# Designing a minibinder for the ribonuclease P protein component

Target sequence: MPVTTLPVNKFPVQIGFSASTRRFPHATDRNRIKRLSREAWRLQKQELYDHLHAESRQLAVFLIYTDKKIADFSTLQAKISVILKQLKNSY

Starting binder: SMRRNVFKIKKPVTVEQVFEVIERIQEVDDEFAEKGLLRFSDYFNGFIVKVGGREGGKGYLDVDVGNAPEAFVERVKELLEEIVNVPVEVEVQ

Predicted complex (target, then binder):
Amino acid sequence: MPVTTLPVNKFPVQIGFSASTRRFPHATDRNRIKRLSREAWRLQKQELYDHLHAESRQLAVFLIYTDKKIADFSTLQAKISVILKQLKNSY
Amino acid sequence: SMRRNVFKIKKPVTVEQVFEVIERIQEVDDEFAEKGLLRFSDYFNGFIVKVGGREGGKGYLDVDVGNAPEAFVERVKELLEEIVNVPVEVEVQ
């Protein structure tokens, strides 16, 4: 994903999720973490995207999951909500 | 009101540099976890890459390590400076 140049497009954020191979050696666990995180992001992302559109800005965002256990969805949702608010306030 | 340690890189970075930053931060975080040291996040070590933003006081690469302990912040500062070859500043927010 290019970091120094992004085209202007309909989707102002490119988002990636990473989960440690050392902590989660099974791909199915890593995929589950990523899937849950993507869904939590999808449900809450609109305010950030509207804000970035209004400011003509684009972001590439990577989030690293570092817990030893897969959190339940409500916990992930709460953490991602905080991250989304921080992004809106910073960019 | 929780303190956040944010590194702002004031020059453009390459995609290769960003991926190297991602890999190196994960290695440092794994090291701290193996040693039982306090880390900046229970569920996410977030870092934020800003690309294509307007210039004038905003960096092209921001790395947010949250309220990580000072030792972790110092390790991230070192690796960022190695990768981007310029001094980097941490902002406490």

All structures and outcomes here are model predictions, not experimental results.

## The binder's second strand and its surroundings

Would G46I make the binder worse or better at binding the target? Much better, by prediction. On the binder's second strand, G46 only grazes target L63, whereas isoleucine packs against L63 and I83, and the pose shifts. It probably fills a hydrophobic space that glycine leaves empty. This variant becomes the incumbent, the best design so far and the base for further substitutions.

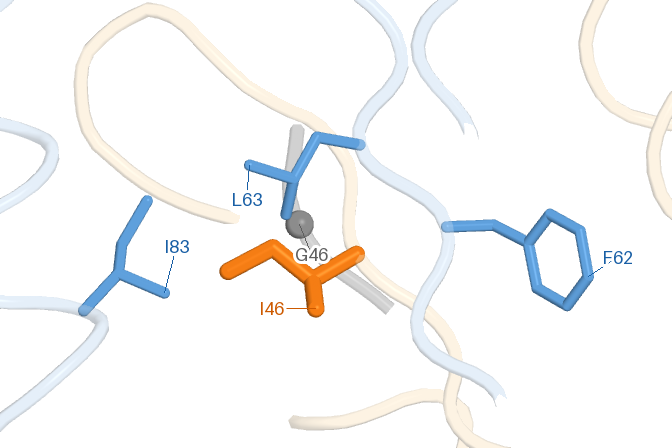
G46I beside target F62, L63 and I83, with the old side chain gray, the new one orange and target residues blue. These views use one predicted model apiece and draw its polar contacts as dashes; the text follows the consensus of the predictions, so the two can differ.

Would N45D/G59L hurt how the binder sticks? Yes, it is predicted to hurt. Strand residue 45 keeps its backbone hydrogen bond to target I64 and its packing on T66, while loop residue 59 has no steady target contact in either form. The contacts do not explain the loss.

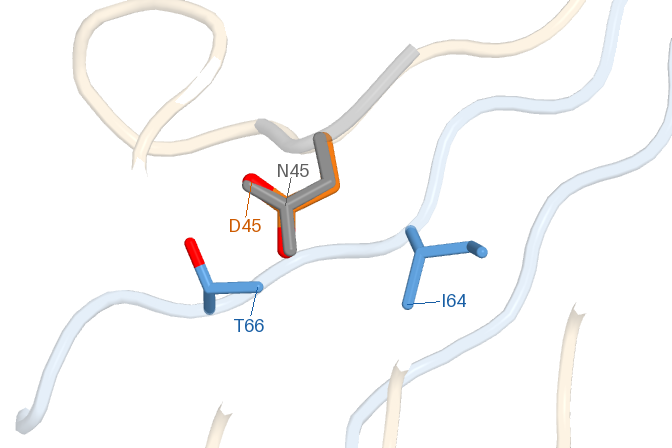
N45D beside target I64 and T66.

Would D30I/L37I/F44V disrupt binding? Yes, severely, in the model. The binder's F44 packs against target S37, L63, Y65, L76, I80 and I83; valine retains only L63 and I83, and the pose shifts. Helix residue 30 and loop residue 37 make little or no contact either way. Lost packing is a plausible cause, though these substitutions are not separated.

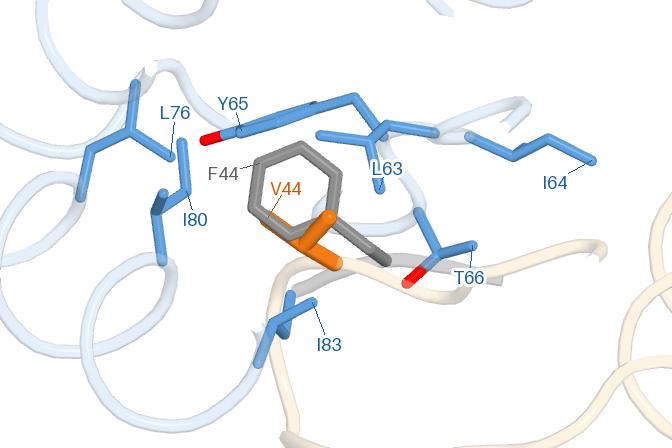
F44V beside target L63, I64, Y65, T66, L76, I80 and I83.

Does D30L/F47I/I48F improve binding? No, predicted binding is far worse. On the strand, residue 47 stops packing on target F62 and residue 48 loses L59. The new L30 packs on target R22, but the binder's E34 loses its salt bridge to that arginine as the pose shifts. No single substitution can be blamed.

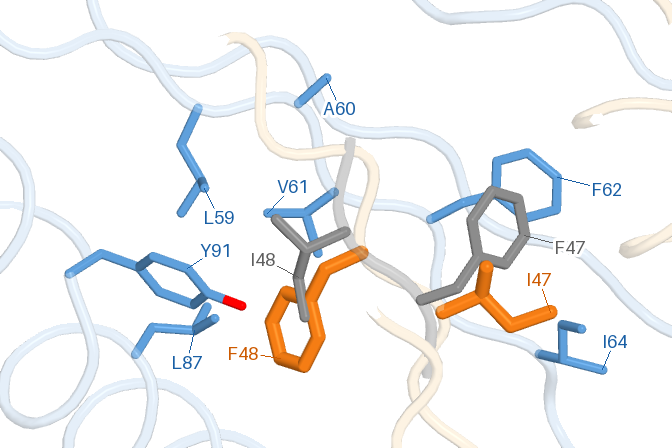
I48F and F47I beside target L59, A60, V61, F62, I64, L87 and Y91.

## The helix and the strand pairing

Would E16K/D29S leave binding worse or better? Worse, the model says. Both sit in the binder's helix, where residue 16 makes no steady target contact. D29 packs on target I64, while serine merely brushes R23 and T66. The shifted pose also loses the backbone bond from binder N45 to I64, which may loosen the pairing of binder and target strands.

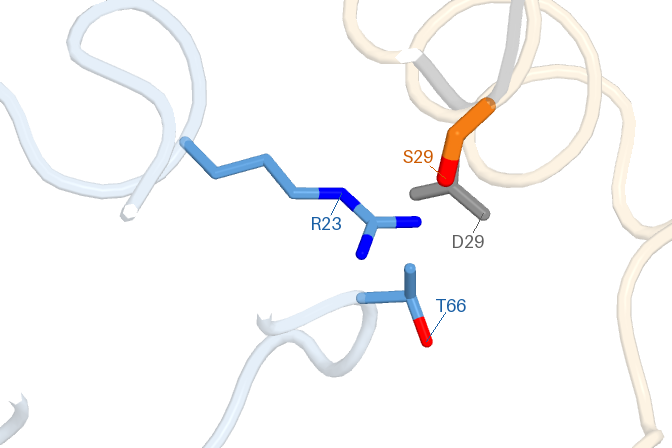
D29S beside target R23 and T66, with the old binder laid onto the new pose.

Would F44V alone hurt the binder's grip? Yes, it is expected to. Valine gives up phenylalanine's contacts, including target L63, I80 and I83, and settles against I64 and T66 in a shifted pose. It seems too short to span the patch between the target's strand and helix.

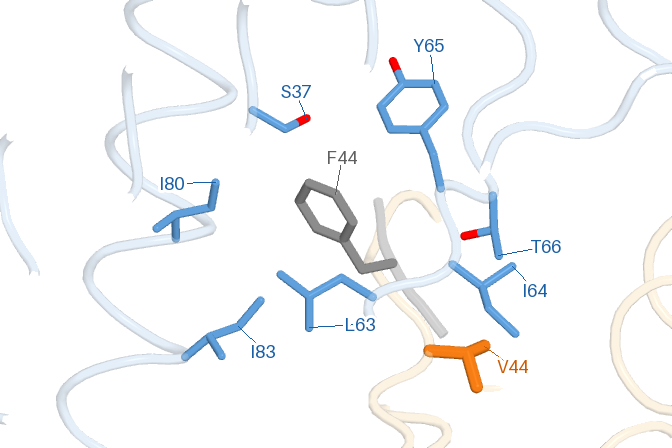
F44V beside target S37, L63, I64, Y65, T66, I80 and I83.

Would D30I/I48K/D64E disrupt binding? Yes, predicted binding suffers badly, and no reliable pose emerges. In the incumbent, D30 grazes target S20, I48 packs on L59, V61, L87 and Y91, and D64, on the third strand, hydrogen-bonds to Y91. A charged lysine could be costly in that hydrophobic patch, but there are no new contacts to check this against.

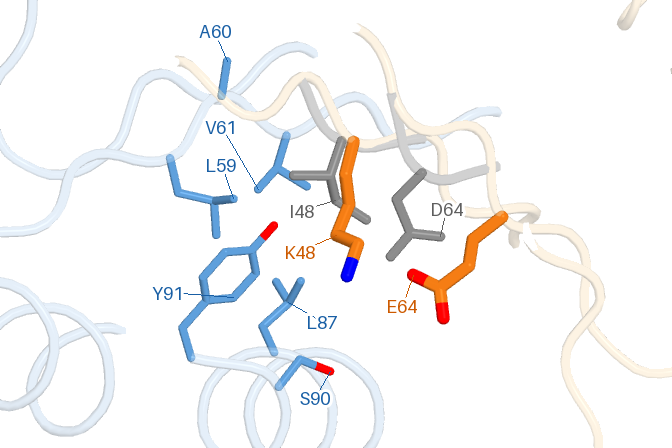
I48K and D64E beside target L59, A60, V61, L87, S90 and Y91.

Does V13Y/E34D/V49Y strengthen binding? No, computed binding falls sharply. Loop residue 13 loses its backbone bond to target V3, and strand residue 49 loses its backbone bond to A60. The shorter acid at 34 trades target R22 for a salt bridge with R23. The bulky tyrosines may obstruct backbone pairing.

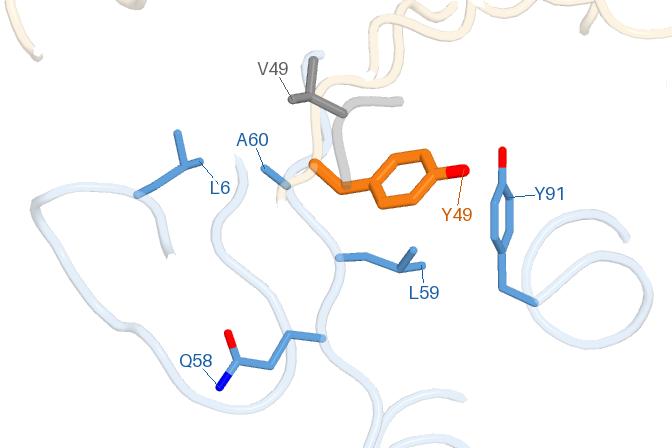
V49Y beside target L6, Q58, L59, A60 and Y91.

Would I22T make for a worse binder or a better one? Worse, as modelled. This helix residue packs on target F62 in both forms, so no lost contact explains the result. Smaller, more polar threonine probably covers the aromatic ring less well.

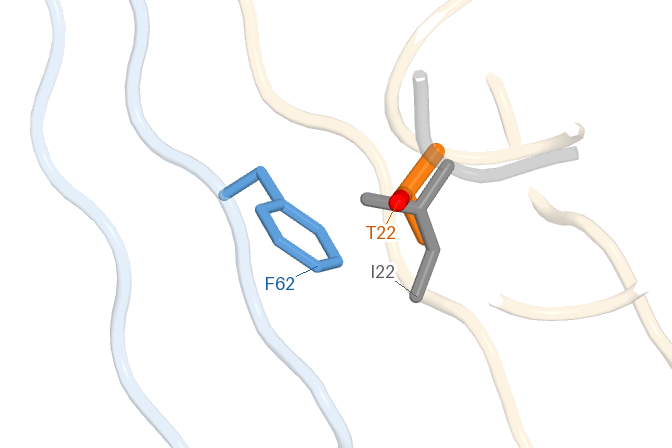
I22T beside target F62.

## The hydrophobic patches and the helix edge

Would F44R hurt binding? Yes, the prediction is that it does. Arginine leaves the patch around target L63, I80 and I83, instead packing on T75 and making hydrogen bonds involving backbone with D67 and K79. The pose shifts, and binder N45 loses its backbone bond to I64. The polar contacts apparently cannot replace a buried ring.

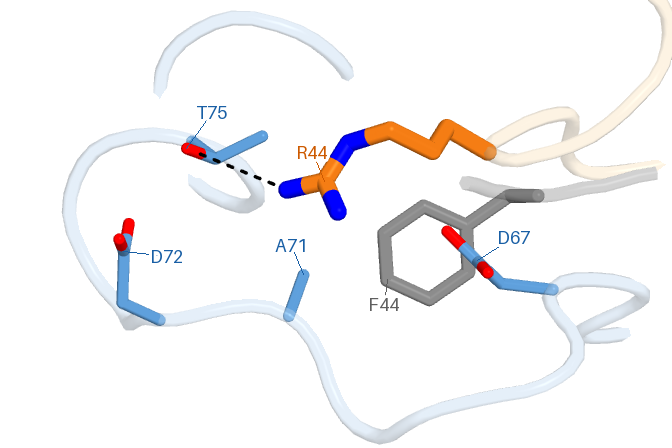
F44R beside target D67, A71, D72 and T75, with the old binder laid onto the new pose.

Would F44L/G52D disrupt binding? Yes, the model shows a large loss. Leucine keeps target Y65, I80 and I83 but misses S37, L63 and L76, and the pose shifts. In the loop after the strand, residue 52 loses its faint touch on target V3 and T4. Either reduced packing or the loss of a flexible glycine could contribute.

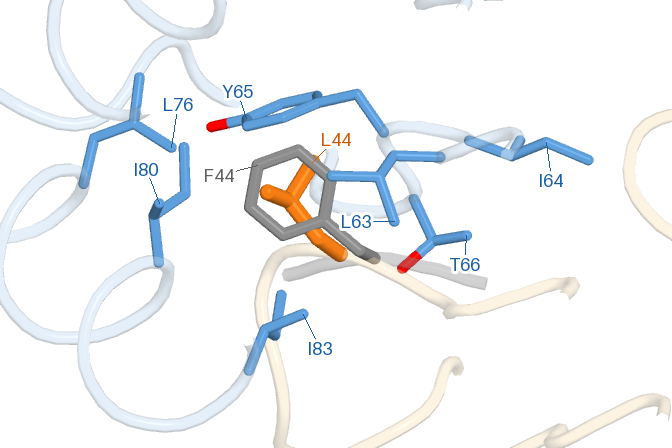
F44L beside target L63, I64, Y65, T66, L76, I80 and I83.

Does A33G improve binding? No, it is predicted to be much weaker. The binder's A33 only brushes target S20 and R23, and glycine makes no steady contact. Elsewhere, binder E34 loses its salt bridge to R22, and I46 loses its packing on I83. Glycine may destabilize the helix, which would explain so large an effect from a marginal contact.

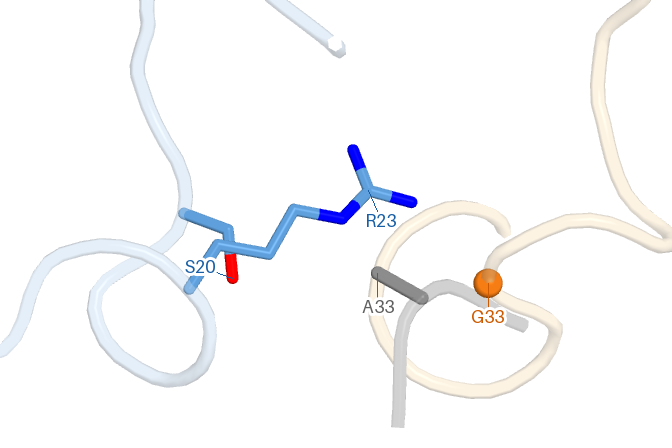
A33G beside target S20 and R23.

Would F47I/I48V make binding worse or better? Better, by prediction, and this variant becomes the incumbent. I47 keeps the backbone bond to target F62 and packs on F62 and I64, while V48 holds L59 and Y91 but lets go of V61 and L87. The binder's helix gains packing, with V15 on target L6, V18 on F62 and Q26 on I64. Smaller strand side chains may let it settle closer. F47I also appeared in a variant that fared badly, so the credit goes to the pair.

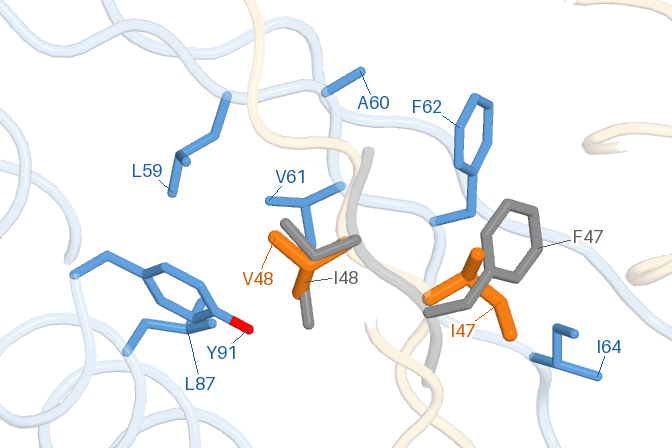
I48V and F47I beside target L59, A60, V61, F62, I64, L87 and Y91.

## Around the target's I64 and the adjoining loop

Would V13I/D42P/Y43D hurt binding? Yes, heavily, according to the model. All lie in binder loops. Residue 13 loses its light touch on target V3 and T4, and proline removes the salt bridge from 42 to K79. D43 forms its own bridge to K79, but loses tyrosine's packing on Y65, A71 and T75 and sits near the like-charged D67. Repulsion and proline's rigidity may both contribute, and the pose shifts.

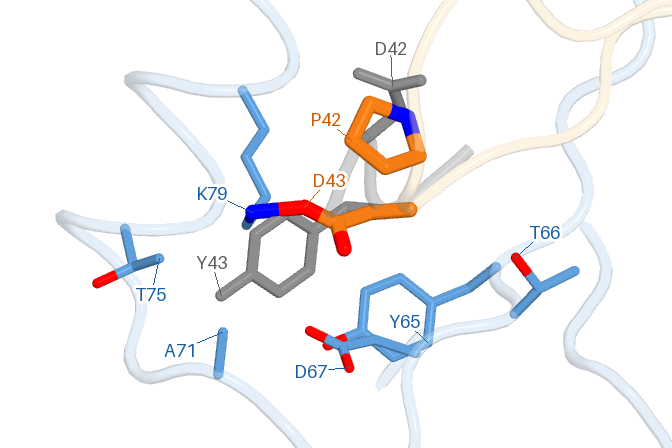
Y43D and D42P beside target Y65, T66, D67, A71, T75 and K79.

Would A33S/N45R/V51T disrupt binding? No, it enhances predicted binding, giving a new incumbent. R45 keeps the backbone bond to target I64 and packs on I64 as well as T66. T51 trades packing on Q58 for an added hydrogen bond to its backbone, while S33, like alanine, just brushes R23 and K68. Arginine's long chain and threonine's hydroxyl plausibly help, though neither is tested alone.

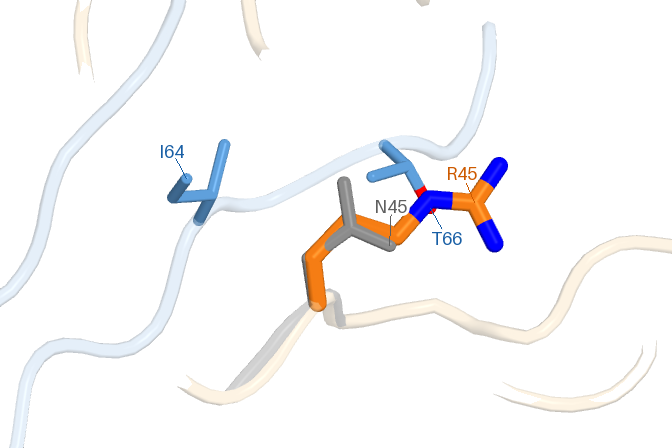
N45R beside target I64 and T66.

Does S33E/Y43Q improve binding? No, predicted binding stays about the same, so the incumbent remains. E33 packs on target R23 and K68. Q43 loses A71 and T75, but packs on Y65, hydrogen-bonds to D67 and keeps its backbone pairing with T66. Gains and losses may cancel.

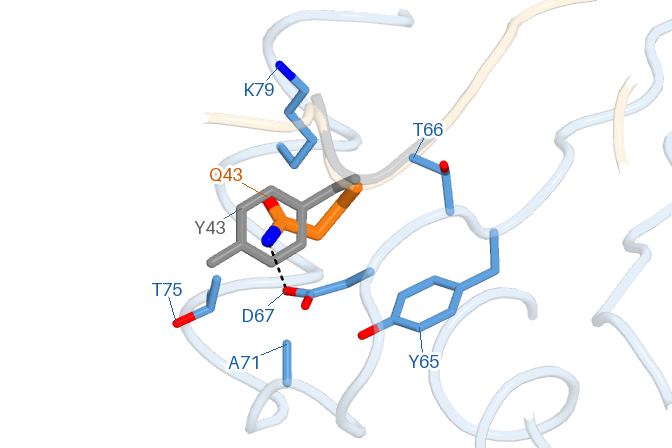
Y43Q beside target Y65, T66, D67, A71, T75 and K79.

Would I47Q leave the binder worse or better? Worse, as computed. Glutamine keeps the backbone bond to target F62 but loses isoleucine's packing on F62 and I64. A polar amide seems a poor match for this nonpolar surface.

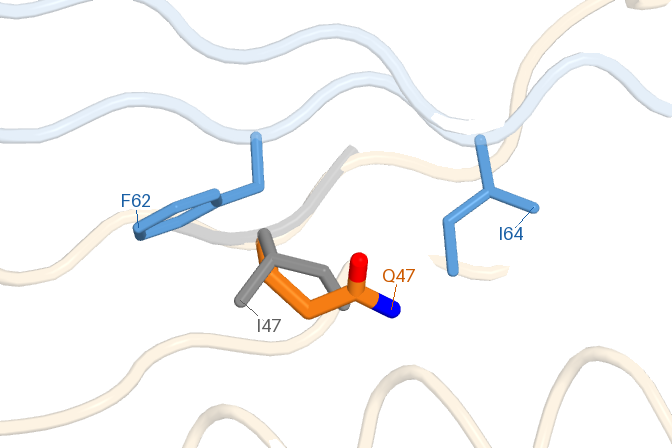
I47Q beside target F62 and I64.

## What this target wants from a binder

The best design carries A33S/N45R/G46I/F47I/I48V/V51T. It is predicted to bind far better than the starting binder, with a confidently modelled interface.

Final binder: SMRRNVFKIKKPVTVEQVFEVIERIQEVDDEFSEKGLLRFSDYFRIIVVKTGGREGGKGYLDVDVGNAPEAFVERVKELLEEIVNVPVEVEVQ

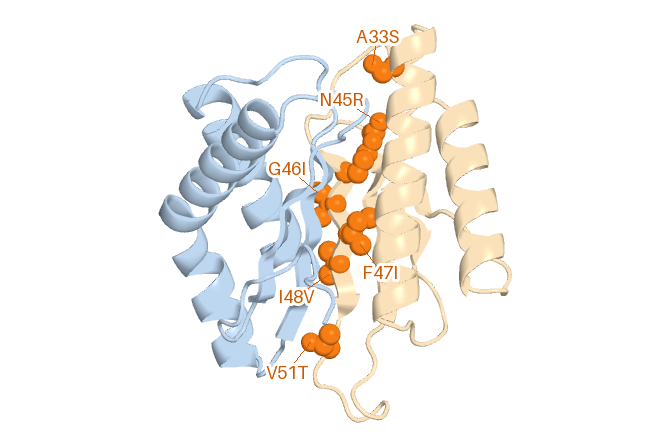
The final complex, with the target pale blue, the binder pale orange and side chains that differ from the start as orange spheres.

The predictions favor a binder strand that pairs with the target's, bonding backbone to backbone from binder 43, 45, 47, 49 and 51 to target T66, I64, F62, A60 and Q58. On one face, they favor phenylalanine at 44 and isoleucine at 46 against target L63 and I83, with a modest hydrophobic residue at 48 against L59 and Y91. On the other, nonpolar side chains at 22 and 47 cover target F62 and I64. At the edges, the best design places acidic D30 and E34 against target R23 and R22, with arginine at 45 and threonine at 51.

The predictions disfavor smaller or charged replacements for F44, polar residues at 22 or 47, and glycine at 33. With less certainty, because these came in combinations, they also argue against lysine or phenylalanine at 48, tyrosine at 49, proline at 42 and acidic residues at 43 or 45.